# Mutating a nanobody against a NYN domain protein

The target was a NYN domain-containing protein from Brucellaceae, possibly a single domain of it. The site spanned strands, helices and neighboring loops, offering hydrophobic patches alongside charged side chains.

Target sequence: MPSTFHTQKCCVLLDGNYVDRLSRHLRFDFIQFQEFMNRRYLVSNYIYYSTVPYSDDEFPKRRLLDWLSYNGFIVREKFESRHQHRNRLDSSSDLSLDIAVCALETCDHLDGILFVTNDTDMLAAISELQRRSKWVALAGELGRSEIGISEDLRRAADLCLPIDAIFNDGLRERSPDPVAG

Starting nanobody: QVQLQESGGGLVQAGGSLRLSCAASGNSFSVYDMGWYRQAPGKERELVASILTSGVTNYADSVKGRFTISRDNAKNTVYLQMNSLKPEDTAVYYCAAAIPPGPRDVTFVEENIVYWGQGTQVTVSS

The predicted pose of the binder on its target:
């Protein structure tokens, strides 16, 4: 099996606002996600970006962020400005610039970058990474929904990983053939 | 999630033809590499044909020239056209969906299969 060893080094960058939206529709198991990725790639870092509200430092997500930091994720927090706090119509685009800059700053020693996002503002970063000979993968919901990765993003990326398939990984133990013996 | 359902199996005389279909329910069919496997009684399951997201196809030597795999992403369906059938082709046929192994995907990787169909019986009488 030529794919049984880790031959591709990458960094995984997660948009925490997108992960929150995915979590409304599926159970996002961070350990299972790491296991899926580590089996297939040499993942140098898992970096999770999250917005944090200015109005209340005690928010429920704090426990998740703490847990992530103890469980193999680098957590990067972006505090909401008072202006953005008043306008809830803004998307997760507040994190996309930070994520793109991180990818471009770290990509030189990597073969590729995996983003967990559906933000089309990432199209320019995808193009620039590819110009630098780095592959780009996107993981997320595939389909024609508000949380889905758009067709523009899917065409731009080198690889799209359906997030539900990551959590339904039948590669851990092959069950017996359903054909009766 | 993707659910795979095969159809088109049955009994056919040697030299005949069958077309198997594997319909995928759910979203994201177009991002998977697709394969057809078969398993005869008492034998190991074997890959018969595969079609990558790029459209590149591969076949087992035992079926080259006789079987053709194709996919229709608009209908979320993969097909296996089986011509010049032999009794040795008798088996339960399964479709499988796999995550591509990487961005320059030229190989269907069994270890990356994440969904299996339930199977359809093909019986070729002599």
């Amino acid at each position: 099996m030529p794919s049984t060893f880790h031959t591709q080094k990458c960094c995984v960058l997660l948009d925490g606002n997108y992960v929150d939206r995915l979590s409304r529709h599926l159970r996002f198991d961070f350990i299972q996600f790491q296991e899926f990725m580590n089996r297939r790639y040499l993942v140098s870092n898992y970096i999770y970006y999250s917005t944090v509200p200015y109005s209340d430092d005690e928010f429920p997500k704090r426990r998740l962020l703490d847990w992530l930091s103890y469980n193999g994720f680098i957590v990067r927090e972006k505090f909401e400005s008072r202006h953005q706090h008043r306008n809830r119509l803004d998307s997760s685009s507040d994190l996309s610039l930070d994520i793109a800059v991180c990818a471009l700053e770290t990509c030189d020693h990597l073969d590729g970058i995996l983003f967990v996002t559906n933000d089309t503002d990432m199209l320019a970063a995808i193009s620039e990474l590819q110009r630098r000979s780095k592959w780009v993968a996107l993981a997320g919901e595939l389909g024609r929904s508000e949380i889905g990765i758009s067709e523009d993003l899917r065409r731009a990326a080198d690889l799209c990983l359906p997030i539900d398939a990551i959590f339904n990984d039948g590669l851990r133990e092959r069950s017996p053939d359903p054909v009766a013996g | 999630q993707v659910q795979l359902q095969e159809s088109g199996g049955g009994l056919v005389q040697a030299g005949g033809s069958l077309r198997l279909s594997c319909a995928a329910s759910g979203n994201s069919f177009s991002v998977y590499d697709m394969g057809w496997y078969r398993q005869a009684p008492g034998k190991e399951r074997e890959l018969v044909a595969s079609i990558l997201t790029s459209g590149v196809t591969n076949y087992a030597d035992s079926v080259k020239g006789r079987f053709t795999i194709s996919r229709d992403n608009a209908k979320n369906t993969v097909y296996l056209q089986m011509n010049s059938l032999k009794p040795e082709d008798t088996a339960v046929y399964y479709c499988a969906a796999a995550i591509p192994p990487g961005p320059r995907d030229v190989t269907f990787v069994e270890e990356n299969i994440v969904y299996w169909g339930q199977g359809t019986q093909v019986t070729v009488s002599s």

Residues are numbered sequentially along each chain, not by an antibody scheme. Every structure and every effect on binding described here was computed, and none was measured. Each round mutated the template, meaning the best design so far, and was judged against it.

At the start, the nanobody's CDR1 lay against target L142 and P162. In its CDR3, I99 touched target F36 and A165, P100 touched target L159, and P103 touched target W135 and D158.

## The CDR3 loop and its neighbors

Round 1 combined V31A, P101A and G102Q, which were predicted to stabilize the complex. In CDR1, A31 kept valine's contacts with target L142 and P162. In CDR3, proline and glycine had only grazed the target. Now the backbone of A101 hydrogen-bonded to target Y41, while Q102 bonded to the backbone of target F5 and R40 and rested against Q8 and Y41. Alanine frees a backbone NH and glutamine adds polar reach, so both plausibly helped. This design became the template.

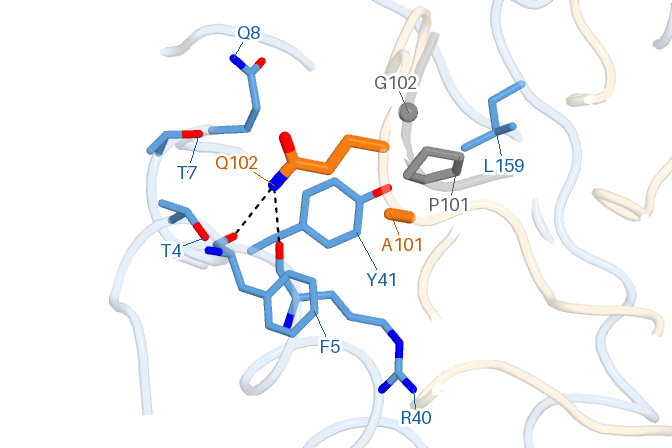
G102Q and P101A near target F5, Q8, R40 and Y41, with old side chains gray, new ones orange and target residues blue. The close-ups each come from a single predicted structure, whose polar contacts are dashed; the text goes by what most predictions agree on, which may be fewer bonds.

In round 2, P100R, R104Q and N112D were predicted to destabilize the complex. The nanobody shifted, and R100 only skimmed target L159, where proline had packed. Q104 touched target W135 but gave up arginine's salt bridge to D158, and D112 lost asparagine's hydrogen bond to target R40. Losing these polar links probably cost binding, and the template was kept.

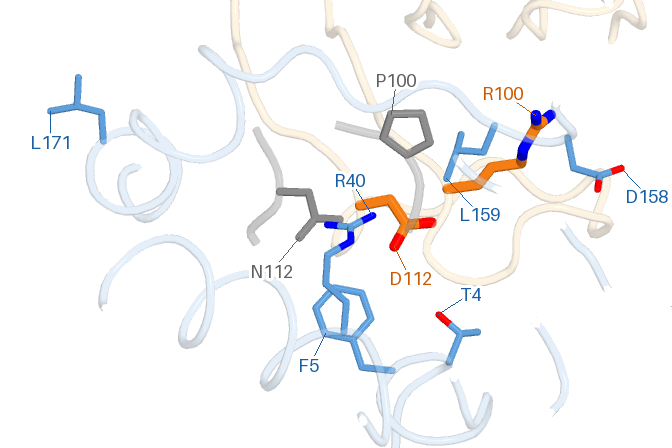
P100R and N112D near target T4, F5, R40 and L159.

Round 3 paired P100R with V109Y and E111D, and the predicted effect was stabilizing. The nanobody again shifted, with I99 leaving target F36 for L159 and bonding through its backbone to target R40. The backbone of R100 bonded to target Y41, and Y109 lay against target T4, whereas valine had touched F5. Where glutamate had hardly made contact, the shorter D111 hydrogen-bonded to target S3 and T4, whose hydroxyls suit a carboxylate. All three were carried forward, so P100R could not be judged apart from its companions.

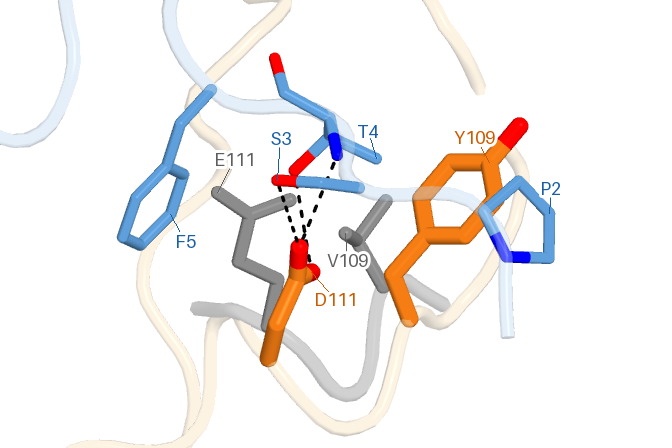
E111D and V109Y near target P2, S3, T4 and F5, with the old binder laid onto the new pose.

N112D and I113V, in round 4, were predicted to stabilize the complex. D112 kept asparagine's hydrogen bond to target T4 and also nestled against it, while position 113 made no lasting contact before or after. Binder R100 gained a bond to the backbone of target D158, and binder R104 reached target Q130 and S133. Aspartate may have been the stronger acceptor for the threonine in this pose. Both mutations entered the template.

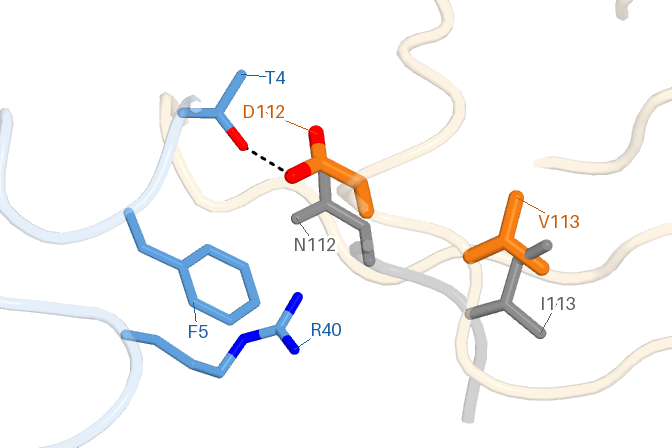
N112D and I113V near target T4, F5 and R40.

## The rim of the interface

Round 5 introduced V56I, D105A and Y115F, a set predicted to stabilize the complex. Position 56 in CDR2 and position 105 in CDR3 stayed clear of the target, so contacts do not explain any part they played. F115 settled against target A165, which tyrosine had only brushed, and a nonpolar ring suits that methyl group. Binder R100 gained contact with target L159, although binder R104 let go of target Q130 and S133. All three were retained.

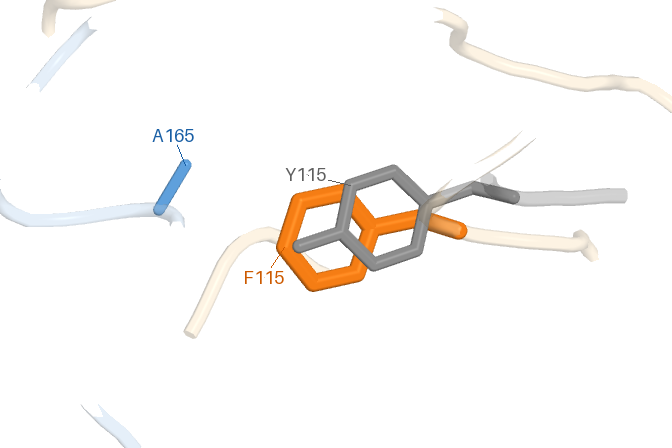
Y115F beside target A165.

For round 6, D111H, D112S and V114Y were predicted to destabilize the complex sharply. No reliable pose emerged, so any explanation is tentative. The mutations removed the carboxylates bonded to target S3 and T4 and put a large ring where valine had just skirted target F36 and R40. The template stood.

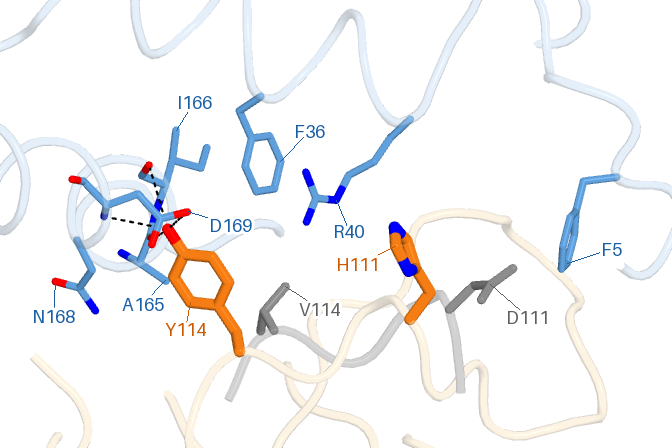
V114Y and D111H near target F5, F36, R40 and A165.

## CDR1 and the contacts around the target's strands

S28Q and I99A followed in round 7, with a destabilizing prediction. Q28 traded serine's hydrogen bond to target D164 for one to the backbone of L142. A99 kept the backbone bond to target R40 but lost isoleucine's hold on L159, L161 and P162. New bonds from binder Y32 apparently could not make up for uncovering that hydrophobic patch, and neither mutation was kept.

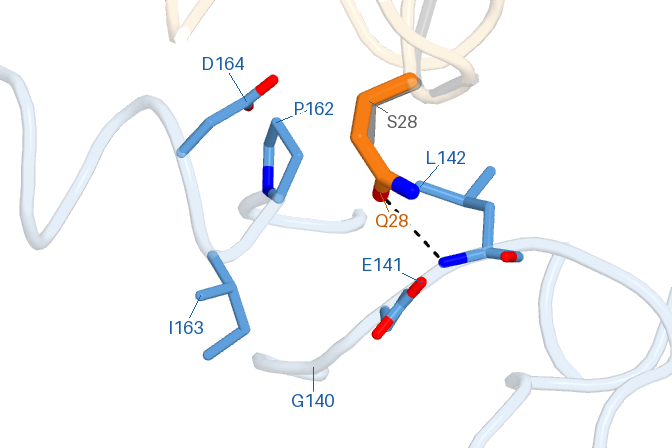
S28Q near target L142, P162 and D164.

Round 8 tried S28T, R100G and V114I, and strong destabilization was predicted. In an altered pose, T28 touched target L142 instead of P162 and D164, and I114 reached target D169. G100 lost arginine's bonds to target Y41 and D158 and scarcely met L159. Glycine may also have loosened the loop, since binder I99 left target L159 too. The variant was dropped.

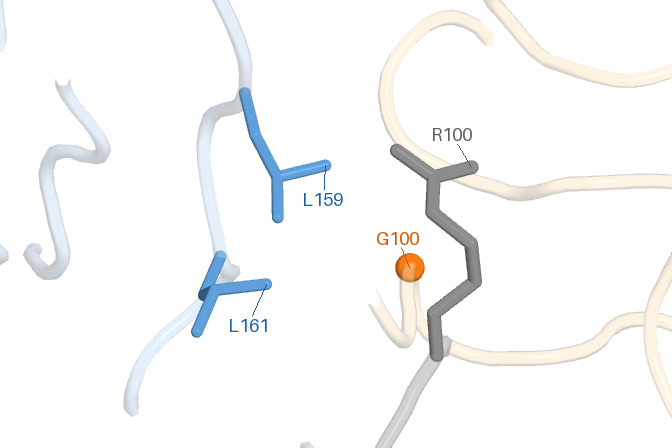
R100G near target L159 and L161, with the old binder laid onto the new pose.

In round 9, Y32N, P103W and D111S were predicted to destabilize the complex severely, and were set aside. The nanobody could not be placed with confidence. In the template, Y32 covered target P162 and A165, P103 fitted among target Y41, W135 and L159, and D111 bonded to target S3. Tryptophan may have been too bulky for proline's niche, and the other replacements too short.

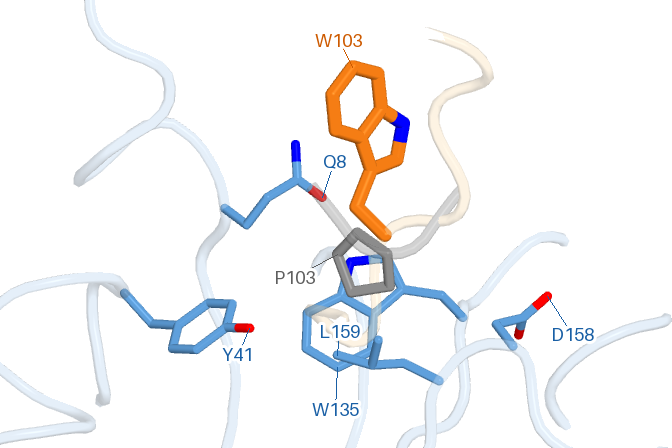
P103W near target Y41, W135 and L159, with the variant laid onto the earlier design's pose.

Round 10 brought A101I, D111Y and V114S, which were predicted to destabilize the complex. The nanobody moved, and I101 exchanged alanine's contacts with target T4 and F5 for a backbone bond to Y41. Y111 left target S3, and the backbones of Y111 and S114 bonded to target R172 and E173, respectively. These links toward the target's C-terminus seemed poor compensation, especially as binder I99 lost target L159. The template was unchanged.

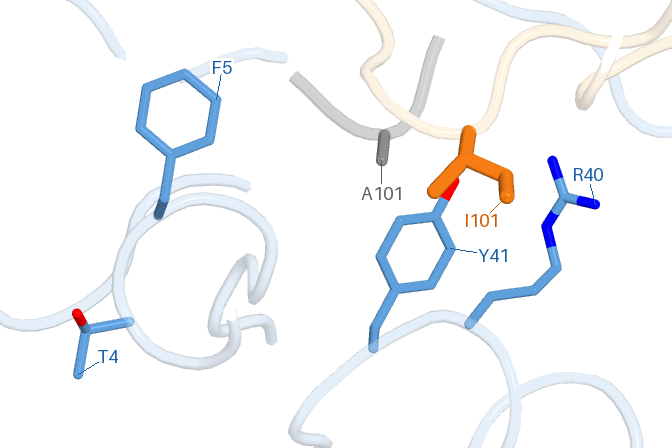
A101I near target T4, F5, R40 and Y41.

With Y32V, Q102L and F115E, round 11 was predicted to destabilize the complex greatly. V32 lost the ring's contact with target A165 and hardly reached P162. L102 still lay against target T4 and Q8 but, lacking an amide, could not bond to T7. E115 bonded to target N168 instead of covering A165. Both rings had left a nonpolar surface, a likely cost, and the variant was discarded.

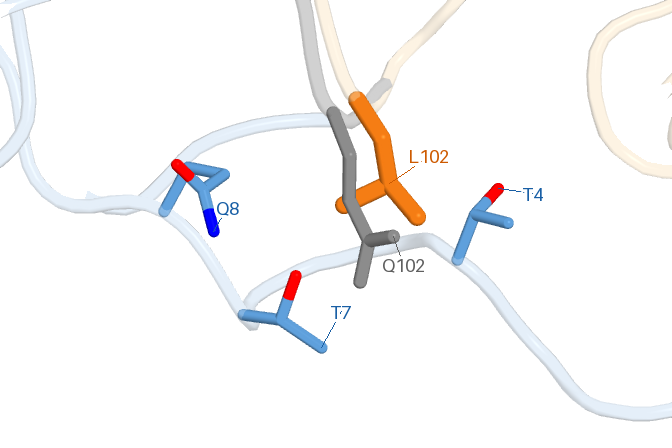
Q102L near target T4, T7 and Q8.

Round 12 tested I99V, A101Y and P103V, and the prediction was a large destabilization. With no dependable pose, the cause was uncertain. Valine would shorten the reach of position 99 toward target L159, L161 and P162. Tyrosine might crowd alanine's place by target T4 and F5, and losing P103 might relax the turn against target W135. None was adopted.

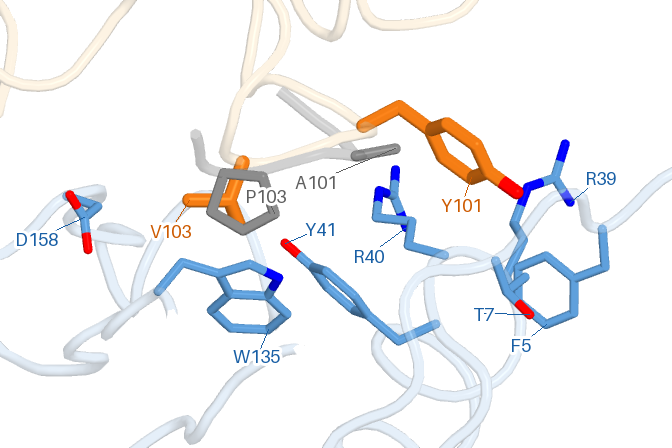
A101Y and P103V near target F5, R40, Y41 and W135.

## CDR3 at the target's acidic residues and hydrophobic patch

R104F and F115Y, in round 13, were predicted to destabilize the complex markedly. F104 still lay against target W135 and D158, but could form neither arginine's salt bridge to D158 nor its bond to the backbone of K134. Y115 kept target A165 and added a bond to N168, while binder R100 lost target D158 and L159. Shape alone apparently could not replace the charge at 104, and the template remained.

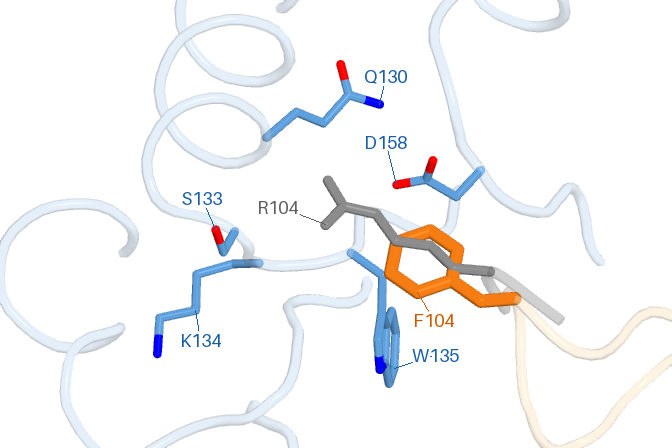
R104F near target K134, W135 and D158.

Round 14 combined A31V, I99P and R104Q, for a heavy predicted loss of stability. The nanobody repositioned, and V31 touched target L142 as well as P162. P99, which has no backbone NH, lost the bond to target R40 and left the L159 patch for F36. Q104 made no lasting contact, abandoning target W135 and D158. The two CDR3 losses offered the likeliest explanation, and the set was rejected.

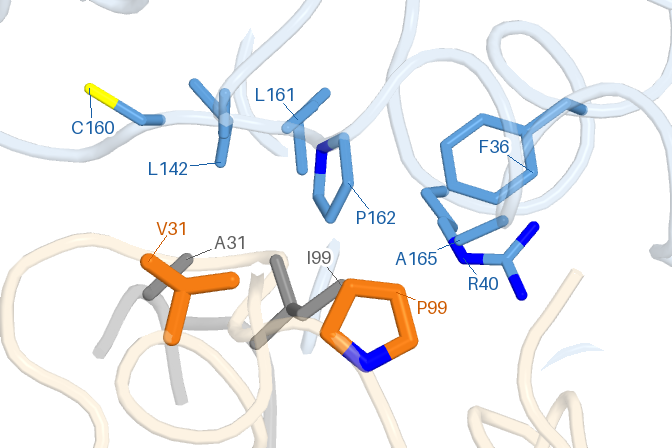
I99P and A31V near target F36, R40, L142 and P162.

In round 15, Y32V, I99L and R104F were predicted to destabilize the complex strongly. V32 fell away from target P162 and A165. L99 kept target R40, L161 and P162 but exchanged L159 for F36, and F104 again lacked the salt bridge to target D158. Leucine preserved much of isoleucine's role, so the other two mutations may have mattered more. The template was retained.

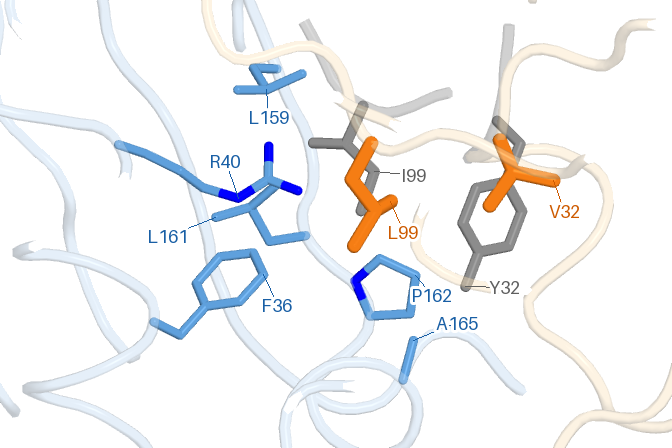
I99L and Y32V near target F36, L159, L161, P162 and A165.

Round 16 introduced R100Y, R104Y and Y109W, and the complex was predicted to be far less stable. No trustworthy pose was found. Both arginines that engaged target D158 were gone, and a larger ring replaced the tyrosine on target T4. Aromatic bulk presumably could not stand in for those polar links, and nothing was carried forward.

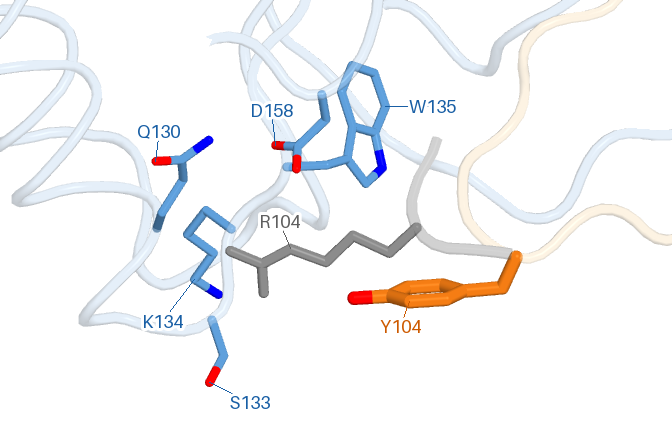
R104Y near target K134, W135 and D158.

R100Y and V114Q, in round 17, were predicted to destabilize the complex substantially. Y100 touched target L159 but lost the bonds to Y41 and D158. Unlike the nearly idle valine, Q114 hydrogen-bonded to target A165, D169 and E173. However, the nanobody was displaced, with I99 leaving target R40 and L159 and Y32 leaving target P162. The new bonds may have come at the expense of these central contacts, and the template stayed.

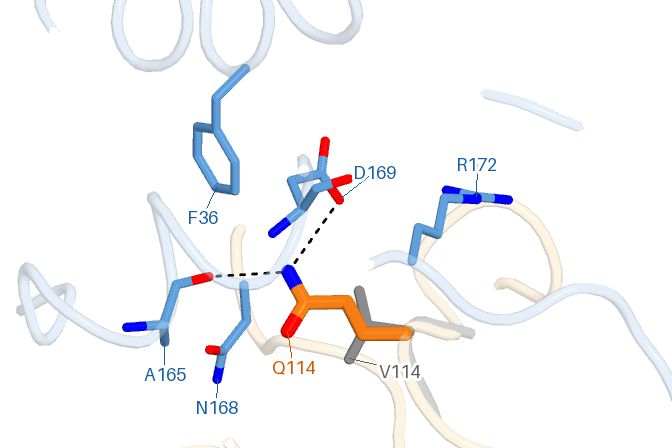
V114Q near target A165, N168 and D169, with the old binder laid onto the new pose.

## What the target wants from a binder

The best design came from round 5 and carried V31A, V56I, P100R, P101A, G102Q, D105A, V109Y, E111D, N112D, I113V and Y115F. Its complex was predicted to be far more stable than the starting one, with a confidently modelled interface.

Final nanobody: QVQLQESGGGLVQAGGSLRLSCAASGNSFSAYDMGWYRQAPGKERELVASILTSGITNYADSVKGRFTISRDNAKNTVYLQMNSLKPEDTAVYYCAAAIRAQPRAVTFYEDDVVFWGQGTQVTVSS

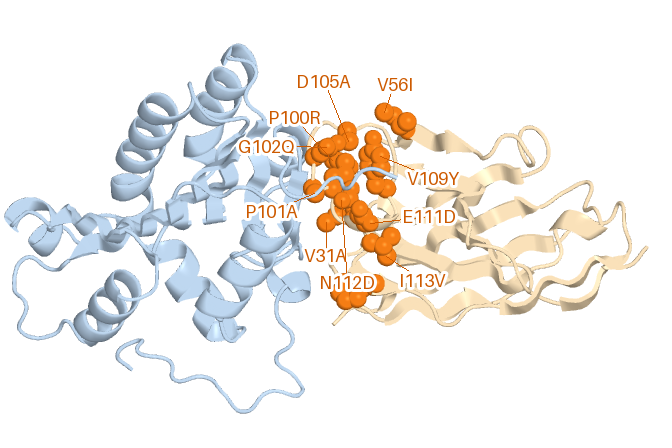
The whole final complex, with the target pale blue, the binder pale orange and side chains that differ from the start as orange spheres.

No mutation was tested alone, so preferences at single positions are inferences. The predictions favored hydrophobic cover for target L159, L161, P162 and A165, supplied by the binder's I99 and aromatic rings at 32 and 115. They favored a compact P103 against target Y41 and W135, and arginines at 100 and 104 beside target D158. Every variant that replaced R104 fared worse.

For the target's polar N-terminal stretch, from S3 to Q8, the predictions favored a binder with hydrogen-bonding Q102, D111 and D112, a small A101, and Y109 against target T4. In CDR1, they favored a serine at 28 able to bond to target D164.

The predictions argued against removing the binder's charge at 104, shrinking 32 or 99, adding bulk at 101 or 103, and replacing V114. Above all, they disfavored new contacts at the rim when those came with a looser hold on the target's central hydrophobic patch and D158.